Client: The target is a bacterial polymerase beta nucleotidyltransferase domain-containing protein: MDSERLGAVARTHRIRLLLQFGSTVTGRTHPGSDVDLAVLLDRRPESLDAQLDLVSDVASLLPGREADVSIINGADPLFLKQVTERCRLLYGSERALHELQIYAWKRYQDHRRFLAMEREYVVRKVDAVGR

The starting binder is a nanobody, numbered sequentially rather than by an antibody scheme: EVQLVESGGGLVQPGGSLTLSCAASGFTFSRNFMAWYRQAPGKKRELVAFISSKGTTNYMDSVKGRFTISRDNAKNSVYLQMNSLRAEDTAVYYCAAIDVGSGPRSWGQGTLVTVSS

Predicted starting complex, target first:
């Protein structure tokens, strides 16, 4: 990956972090395996055109490789955990990555509590009907 | 030669559904991002949805939850499932193949969707 072009793309789109995740990080790769990329921006792009320009420019950093680019601003807790749990830092600071990992853990714990409360509500409704 | 052929447009009532199809040829379909654009009379063409080569989807806010973009790499086809159609969805819909880093490369001829009671 060309570091000068990476810096230019990151400045253009205000990329805070670029992460590699998925099978290419976990070691389950084949010749021509796709690369899973995640981008964290300073703020989510306002328009779909801006999103397309971003993912297109990021994918172009890996010529000859197919890249699947995901914007993780506002990602659901399970996906955010998947991305941050086992990843390689391609752009951005280690501090910013650690902050994201802490945030992802907190979001995941809150999600687990929400699912537990939802499951408890469903169980109570089933008990009431089945009595 | 790159060819994109849209189909599936028509007249539908508000709240109705349509599925648009786009058949592609003349390029390596599985390696391109694909998109649907639309153009209403007197308006600029606008991006509706796009799908990466691996199937990651993105939508404009006004269609999110109502439209679904999908692709079938074996058939070199991209689809737009449109549900809960509204009058403001009336437009000519265009399929596009997107060259990574350069924006849309090729356009189809379009298919007309009219949402009217």
């Amino acid at each position: 990956m060309d570091s000068e072009r990476l810096g230019a793309v990151a400045r253009t789109h205000r990329i805070r972090l670029l992460l590699q995740f998925g099978s290419t990080v976990t070691g389950r790769t084949h010749p021509g395996s796709d690369v899973d990329l995640a981008v964290l921006l300073d703020r989510r792009p306002e328009s779909l055109d801006a999103q397309l320009d971003l993912v297109s420019d990021v994918a172009s950093l890996l010529p000859g490789r197919e890249a699947d680019v995901s914007i993780i601003n506002g990602a659901d807790p399970l996906f955010l955990k998947q991305v941050t749990e086992r990843c390689r830092l391609l752009y951005g600071s280690e501090r910013a990555l650690h902050e994201l990992q802490i945030y992802a853990w907190k979001r995941y714990q809150d999600h687990r509590r929400f699912l537990a409360m939802e499951r408890e509500y469903v169980v109570r409704k089933v008990d009431a009907v089945g009595r | 030669e790159v060819q994109l052929v849209e189909s599936g447009g028509g007249l539908v009532q508000p709240g109705g559904s349509l599925t648009l199809s786009c058949a592609a040829s003349g390029f390596t379909f599985s390696r391109n991002f694909m998109a649907w654009y639309r153009q209403a009379p007197g308006k600029k063409r606008e991006l509706v949805a796009f799908i990466s080569s691996k199937g990651t989807t993105n939508y404009m806010d006004s269609v999110k939850g109502r439209f679904t973009i999908s692709r079938d790499n074996a058939k070199n086809s991209v689809y737009l499932q449109m549900n809960s159609l509204r009058a403001e969805d009336t437009a000519v819909y265009y399929c596009a193949a997107i060259d990574v880093g350069s924006g849309p490369r090729s356009w189809g001829q379009g298919t007309l969707v009219t949402v009217s009671s």

Consultant: All structures and effects here are computed predictions, not measurements, and may not reflect real binding.

Client: How does predicted affinity respond to p.Ser30Glu, p.Phe50Tyr, p.Ser52Lys and p.Ser102Pro together in the binder?

Consultant: Predicted affinity falls, so the starting design remains our reference. In CDR2, Phe50 lies against target Leu48, Gln51 and Leu52; tyrosine keeps the leucine contacts and hydrogen-bonds to Gln51. Lys52 replaces a faint contact with target Asp68 by a hydrogen bond to the target's Val69 backbone. Position 30 in CDR1 loses its brush with target Glu66, while position 102 in CDR3 grazes target Arg5 and Ser60 instead of Ser56. Binder Arg105 gains a salt bridge to target Asp53. Extra polar bonds evidently do not guarantee improvement, though this variant cannot show which change hurts.

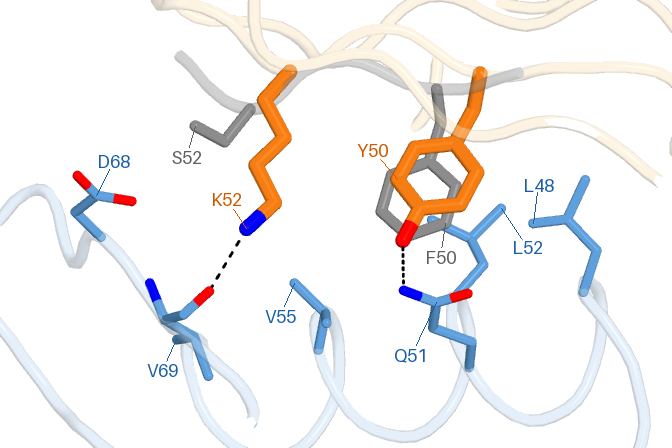
Binder changes p.Phe50Tyr and p.Ser52Lys near target Leu48, Gln51, Leu52, Asp68 and Val69, with old side chains gray, new ones orange and target residues blue. These views use one predicted model apiece and draw its polar contacts as dashes; a bond that most other predictions lack is treated as absent in the text.

Client: Could p.Asn58Thr boost predicted binding?

Consultant: No, binding likely stays about level, and the change is not kept. Asn58 in CDR2 only skims target Leu48 and Gln51. Threonine, with its methyl group, settles against Leu48, but that contact seems to add little.

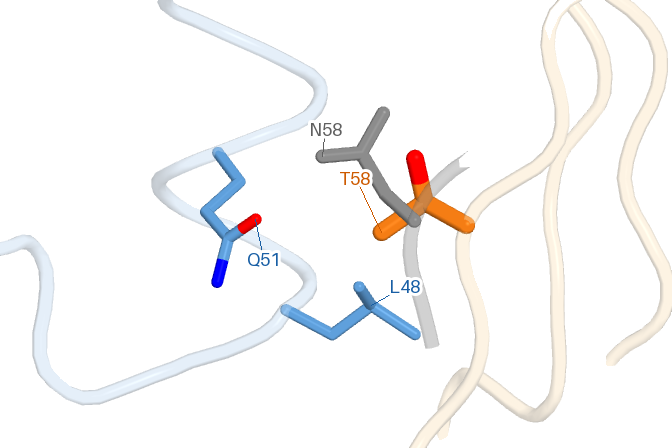
Binder change p.Asn58Thr beside target Leu48 and Gln51.

Client: Does p.Lys54Val reduce the binder's modelled affinity?

Consultant: No, it is predicted to raise it, and this variant becomes the reference. Lys54 in CDR2 rests against target Asp34 and Asp68, forming a salt bridge with Asp34. Valine gives up the bridge but still touches both. New hydrogen bonds also link binder Ser53 to target Glu66 and binder Asn58 to target Gln51. A compact side chain may let the loop seat better than a long, flexible lysine does, even beside acidic residues.

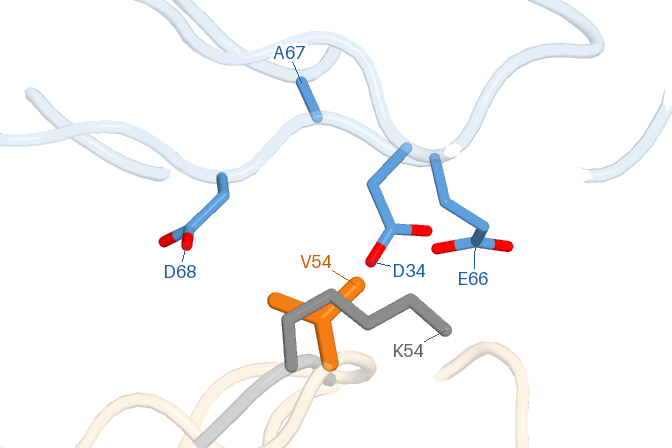
Binder change p.Lys54Val among target Asp34, Glu66, Ala67 and Asp68.

Client: Describe what p.Asn58Ala does to predicted affinity.

Consultant: Predicted affinity holds steady, and the reference keeps Asn58. Alanine cannot make asparagine's hydrogen bond to target Gln51, and only brushes that residue and Leu48. The bond therefore appears dispensable.

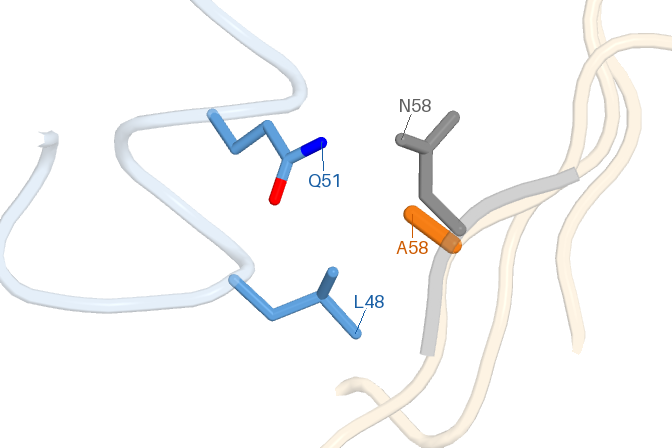
Binder change p.Asn58Ala beside target Leu48 and Gln51.

Client: Could p.Phe50Tyr, p.Ser53Lys, p.Val54Tyr and p.Tyr59Gln together strengthen predicted binding?

Consultant: No, they likely weaken it greatly, and none is kept. In the reference, these CDR2 positions span much of the site: Phe50 meets target Leu48, Gln51 and Leu52, Ser53 bonds to target Glu66, Val54 sits against target Asp34 and Asp68, and Tyr59 grazes target Leu48. The variant cannot be placed reliably on the target, so its contacts are unknown. Crowding from larger side chains at 53 and 54 is one possibility.

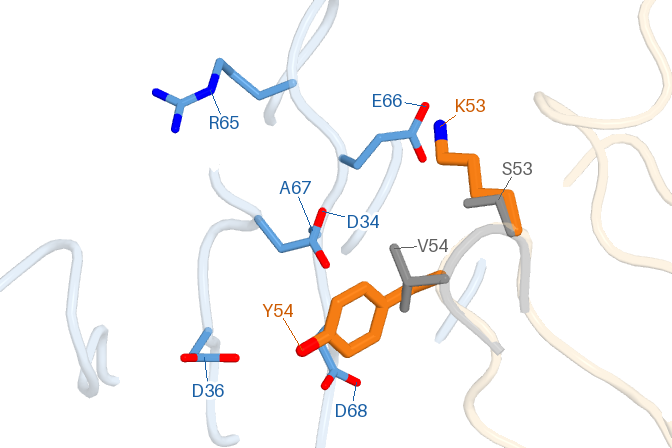
Binder changes p.Val54Tyr and p.Ser53Lys, overlaid on the reference pose near target Asp34, Glu66 and Asp68.

Client: Does combining p.Val54Asp, p.Asp99Ile, p.Gly101Tyr and p.Ser102Gly lower predicted affinity?

Consultant: Yes, it is expected to lower it sharply, so the reference stands. Beforehand, the backbone of Gly101 in CDR3 hydrogen-bonds to target Ser56, which binder Asp99 and Ser102 touch lightly. No dependable arrangement emerges for the variant. Aspartate at 54 might be repelled by target Asp34 and Asp68, and tyrosine might disturb a loop shape that glycine allows, but neither effect is isolated.

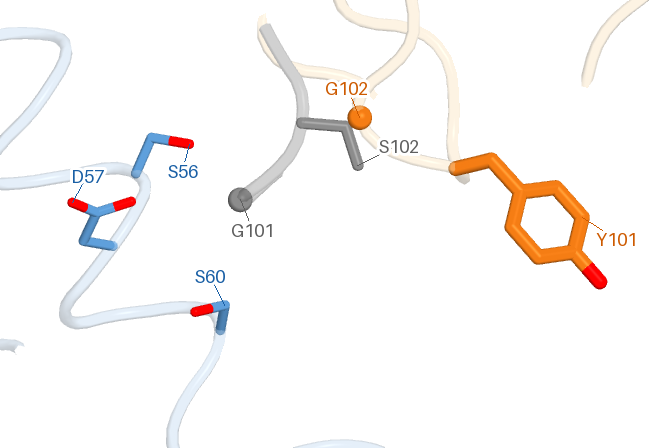
Binder changes p.Gly101Tyr and p.Ser102Gly, overlaid on the reference pose near target Ser56, Asp57 and Ser60.

Client: What happens to predicted affinity with p.Asn58Asp?

Consultant: Predicted affinity drops steeply, and the change is discarded. Asn58 hydrogen-bonds to target Gln51, whereas with aspartate the binder's whole placement becomes uncertain. Losing that bond is an unlikely explanation, since alanine loses it harmlessly. Aspartate is nearly the same shape as asparagine, which points to its negative charge as a poor match for this acidic target surface.

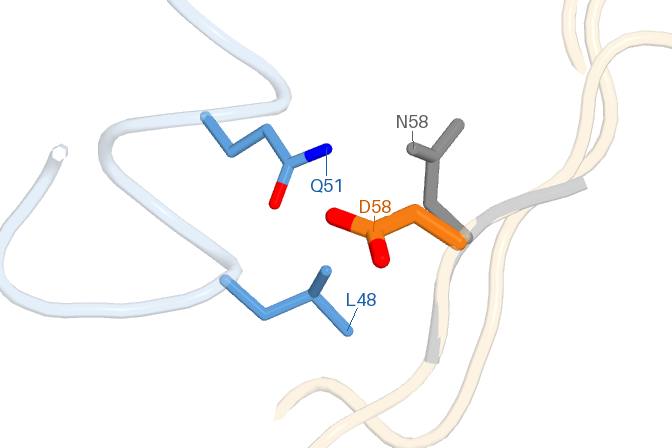
Binder change p.Asn58Asp, overlaid on the reference pose beside target Leu48 and Gln51.

Client: Could p.Phe50Tyr alone improve predicted binding?

Consultant: No, it likely reduces binding, so Phe50 stays. The ring still meets target Leu48 and Leu52, but its packing against Gln51 gives way to a hydrogen bond. Stripping water from a hydroxyl at this hydrophobic patch may cost more than the bond repays. The same change may contribute to the decline in both earlier combinations containing it.

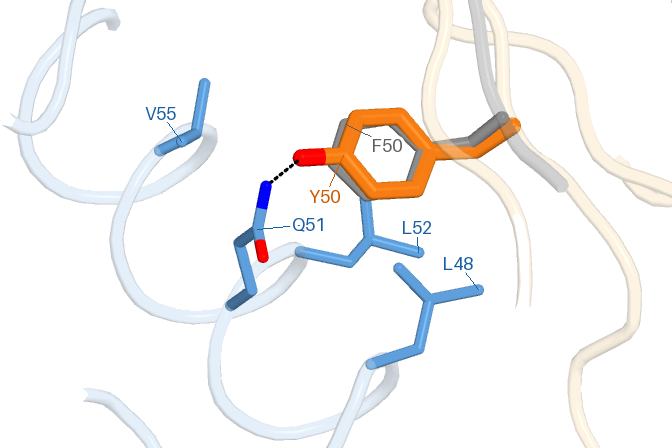
Binder change p.Phe50Tyr among target Leu48, Gln51, Leu52 and Val55.

Client: Does p.Gly103Arg weaken modelled affinity?

Consultant: No, modelled affinity rises, making this the new reference, with Val54 retained. Gly103 in CDR3 has no consistent contact with the target. Arginine reaches a target helix, lies along Asp53 and forms salt bridges with Asp53 and Asp57. Binder Arg105 also pairs with target Asp53. These aspartates sit about one helical turn apart, presenting a negative patch that plausibly suits a long, positive side chain.

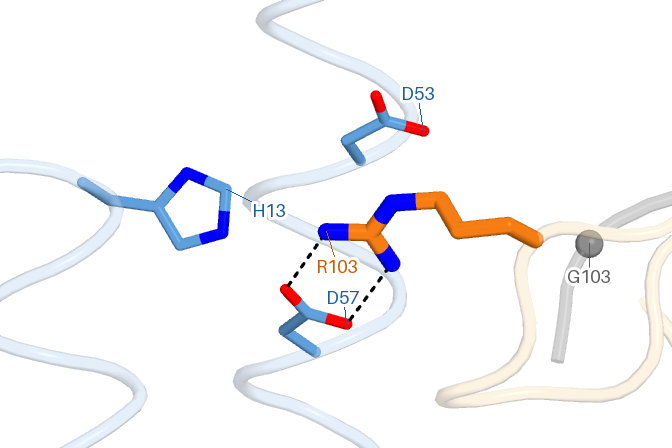
Binder change p.Gly103Arg near target His13, Asp53 and Asp57.

Client: Describe the predicted effect of p.Arg31Tyr, p.Val54Tyr, p.Thr56Val and p.Val100Ile together.

Consultant: Predicted affinity falls a long way, and the reference is unchanged. Tyrosine cannot reproduce the salt bridge from Arg31 in CDR1 to target Glu66, and valine lacks the hydroxyl of Thr56, a CDR2 residue that hydrogen-bonds to target Asp68. Bulk also increases at Val54, which sits by target Asp34 and Glu66 to Asp68, and at Val100, which meets target Ser56, Ala59 and Ser60. Without a trustworthy model of this complex, any of these could matter.

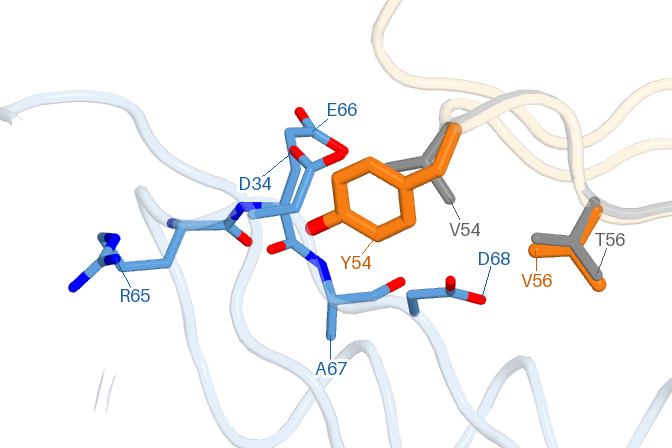
Binder changes p.Val54Tyr and p.Thr56Val, overlaid on the reference pose near target Asp34, Glu66, Ala67 and Asp68.

Client: Could p.Val100Pro tighten predicted binding?

Consultant: No, binding likely stays level, so the reference keeps valine. At this CDR3 position, proline retains the contact with target Ser60 but gives up packing against Ser56 and Ala59. Binder Phe33 in CDR1 now meets target Ala59, which may compensate.

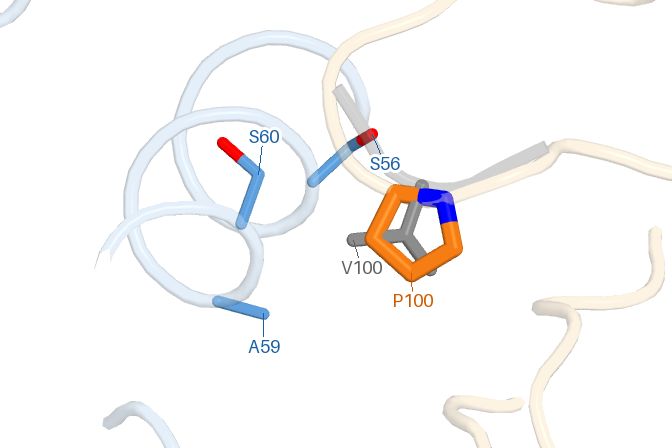
Binder change p.Val100Pro beside target Ser56, Ala59 and Ser60.

Client: Does p.Ser53Thr reduce predicted affinity?

Consultant: No, it leaves predicted affinity much as it is, and is not carried forward. Binder Ser53 hydrogen-bonds to target Glu66, while threonine, despite also having a hydroxyl, makes only glancing contact. That bond seems to contribute little by itself.

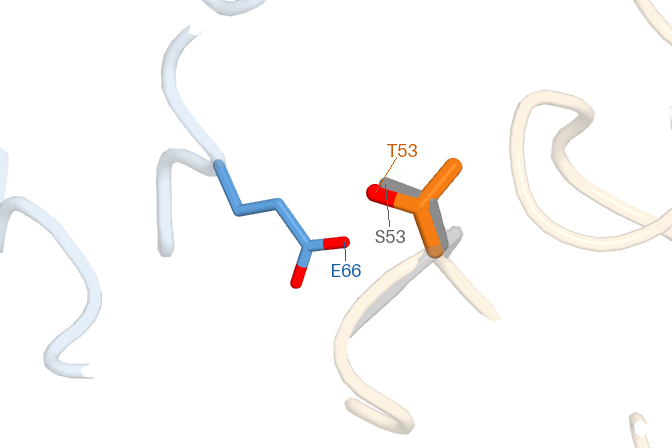
Binder change p.Ser53Thr beside target Glu66.

Client: How does predicted affinity move with p.Arg31Asn, p.Phe50Leu, p.Asn58Tyr and p.Ile98Gln?

Consultant: Predicted affinity falls heavily, and all are dropped. The changes remove the charge that pairs with target Glu66, take away the aromatic ring against target Leu48 and Leu52, and put a large ring where Asn58 bonds to target Gln51. Ile98 in CDR3, another partner of target Leu52, is replaced by a polar residue. Poorer hydrophobic packing is a reasonable guess, but the variant's position is too uncertain to confirm it.

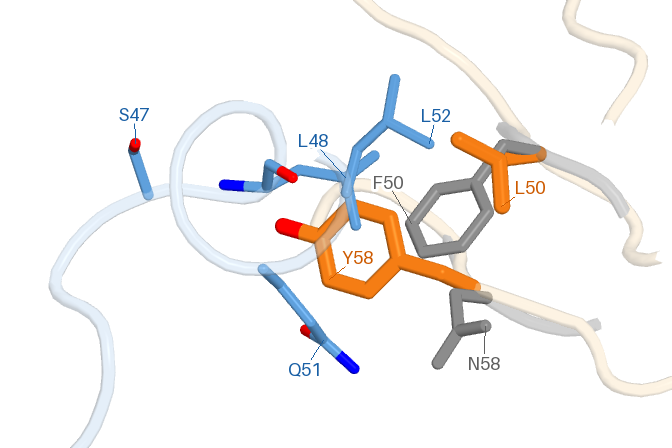
Binder changes p.Phe50Leu and p.Asn58Tyr, overlaid on the reference pose near target Ser47, Leu48, Gln51 and Leu52.

Client: Could p.Thr56His boost modelled binding?

Consultant: No, binding is expected to stay about the same, and the reference keeps threonine. Both residues hydrogen-bond to target Asp68, suggesting that this position accepts quite different polar shapes.

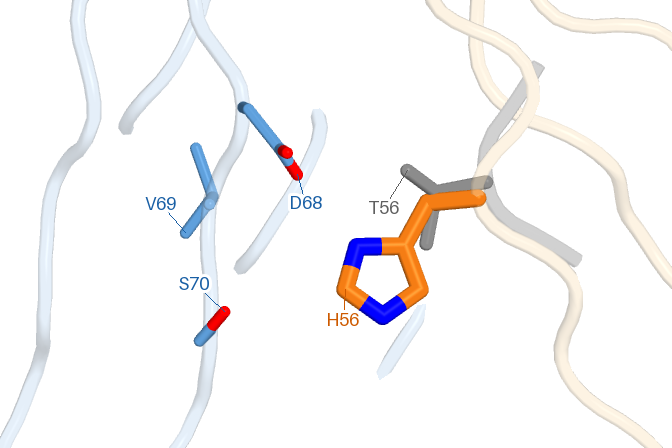
Binder change p.Thr56His near target Asp68, Val69 and Ser70.

Client: Does p.Asn58Leu lower predicted affinity?

Consultant: Yes, the predicted loss is large, and leucine is rejected. Its side chain cannot make asparagine's hydrogen bond to target Gln51, and the variant has no reliable placement to explain the result. Since alanine and threonine are tolerated in earlier variants, leucine's greater nonpolar bulk may fit poorly here.

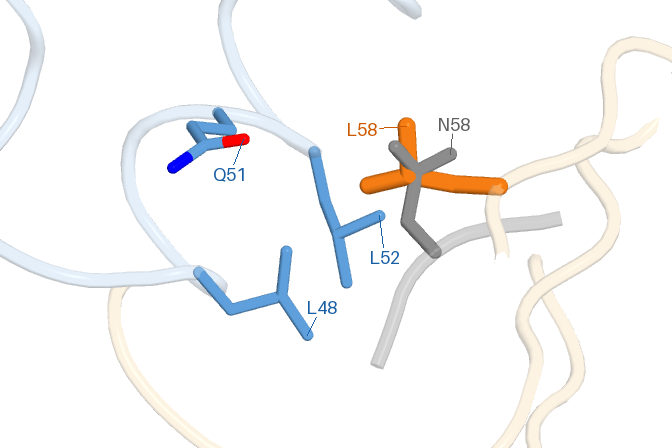
Binder change p.Asn58Leu, overlaid on the reference pose beside target Leu48, Gln51 and Leu52.

Client: Describe how predicted affinity responds to p.Thr56Ser, p.Asn58Gly, p.Asp99Glu and p.Val100Pro together.

Consultant: Predicted affinity rises, and all four enter the reference. Serine at binder position 56 preserves the hydrogen bond to target Asp68. Gly58 loses the bond to target Gln51 and just skims it and Leu48. Glu99, like the aspartate it replaces, grazes target Ser56. Pro100 again rests on target Ser60 while binder Phe33 picks up target Ala59. These contacts do not clearly explain the gain. Smaller CDR2 residues and a stiffer CDR3 may work together, but proline alone is neutral, and no single change can take the credit.

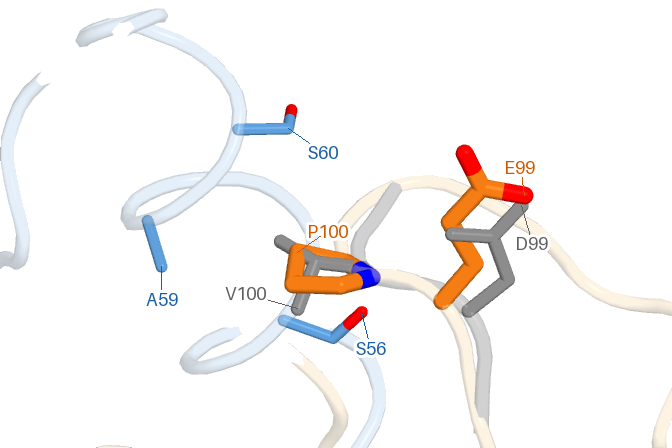
Binder changes p.Val100Pro and p.Asp99Glu near target Ser56, Ala59 and Ser60.

Client: Which design comes out best overall?

Consultant: The one carrying p.Lys54Val, p.Thr56Ser, p.Asn58Gly, p.Asp99Glu, p.Val100Pro and p.Gly103Arg. It is predicted to bind far better than the starting design, with a confidently modelled interface. Its sequence is: EVQLVESGGGLVQPGGSLTLSCAASGFTFSRNFMAWYRQAPGKKRELVAFISSVGSTGYMDSVKGRFTISRDNAKNSVYLQMNSLRAEDTAVYYCAAIEPGSRPRSWGQGTLVTVSS

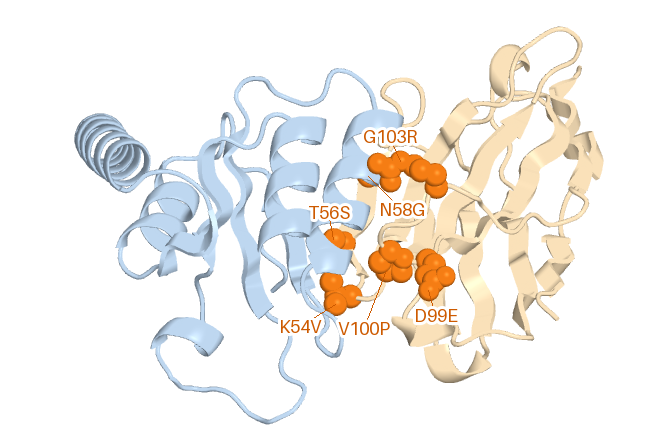
The whole final complex, with the target pale blue, the binder pale orange and side chains that differ from the start as orange spheres.

Client: What does this target want from a binder?

Consultant: The predictions favor a hydrophobic center with polar and positive residues around it. Binder Phe33, framework Leu47 and Phe50 together cover the target helix face bearing Leu48, Leu52, Val55 and Ala59, with phenylalanine preferred over tyrosine at 50. In CDR3, arginine at 103 pairs with target Asp53 and Asp57, supported by binder Arg105. The backbone of Gly101 bonds to target Ser56, and either valine or proline at 100 meets target Ser60.

In CDR2, they favor compact valine at 54, a hydrogen-bonding residue at 56 facing target Asp68, and a small, uncharged residue at 58. Serine or threonine serves at 53, beside target Glu66.

They argue against aspartate or leucine at binder position 58. Tyrosine or aspartate at 54 also looks risky, though that evidence comes only from combined changes. Adding polar bonds for their own sake is not favored either: Tyr50 gains one and fares worse, while Val54 gives up a salt bridge and fares better.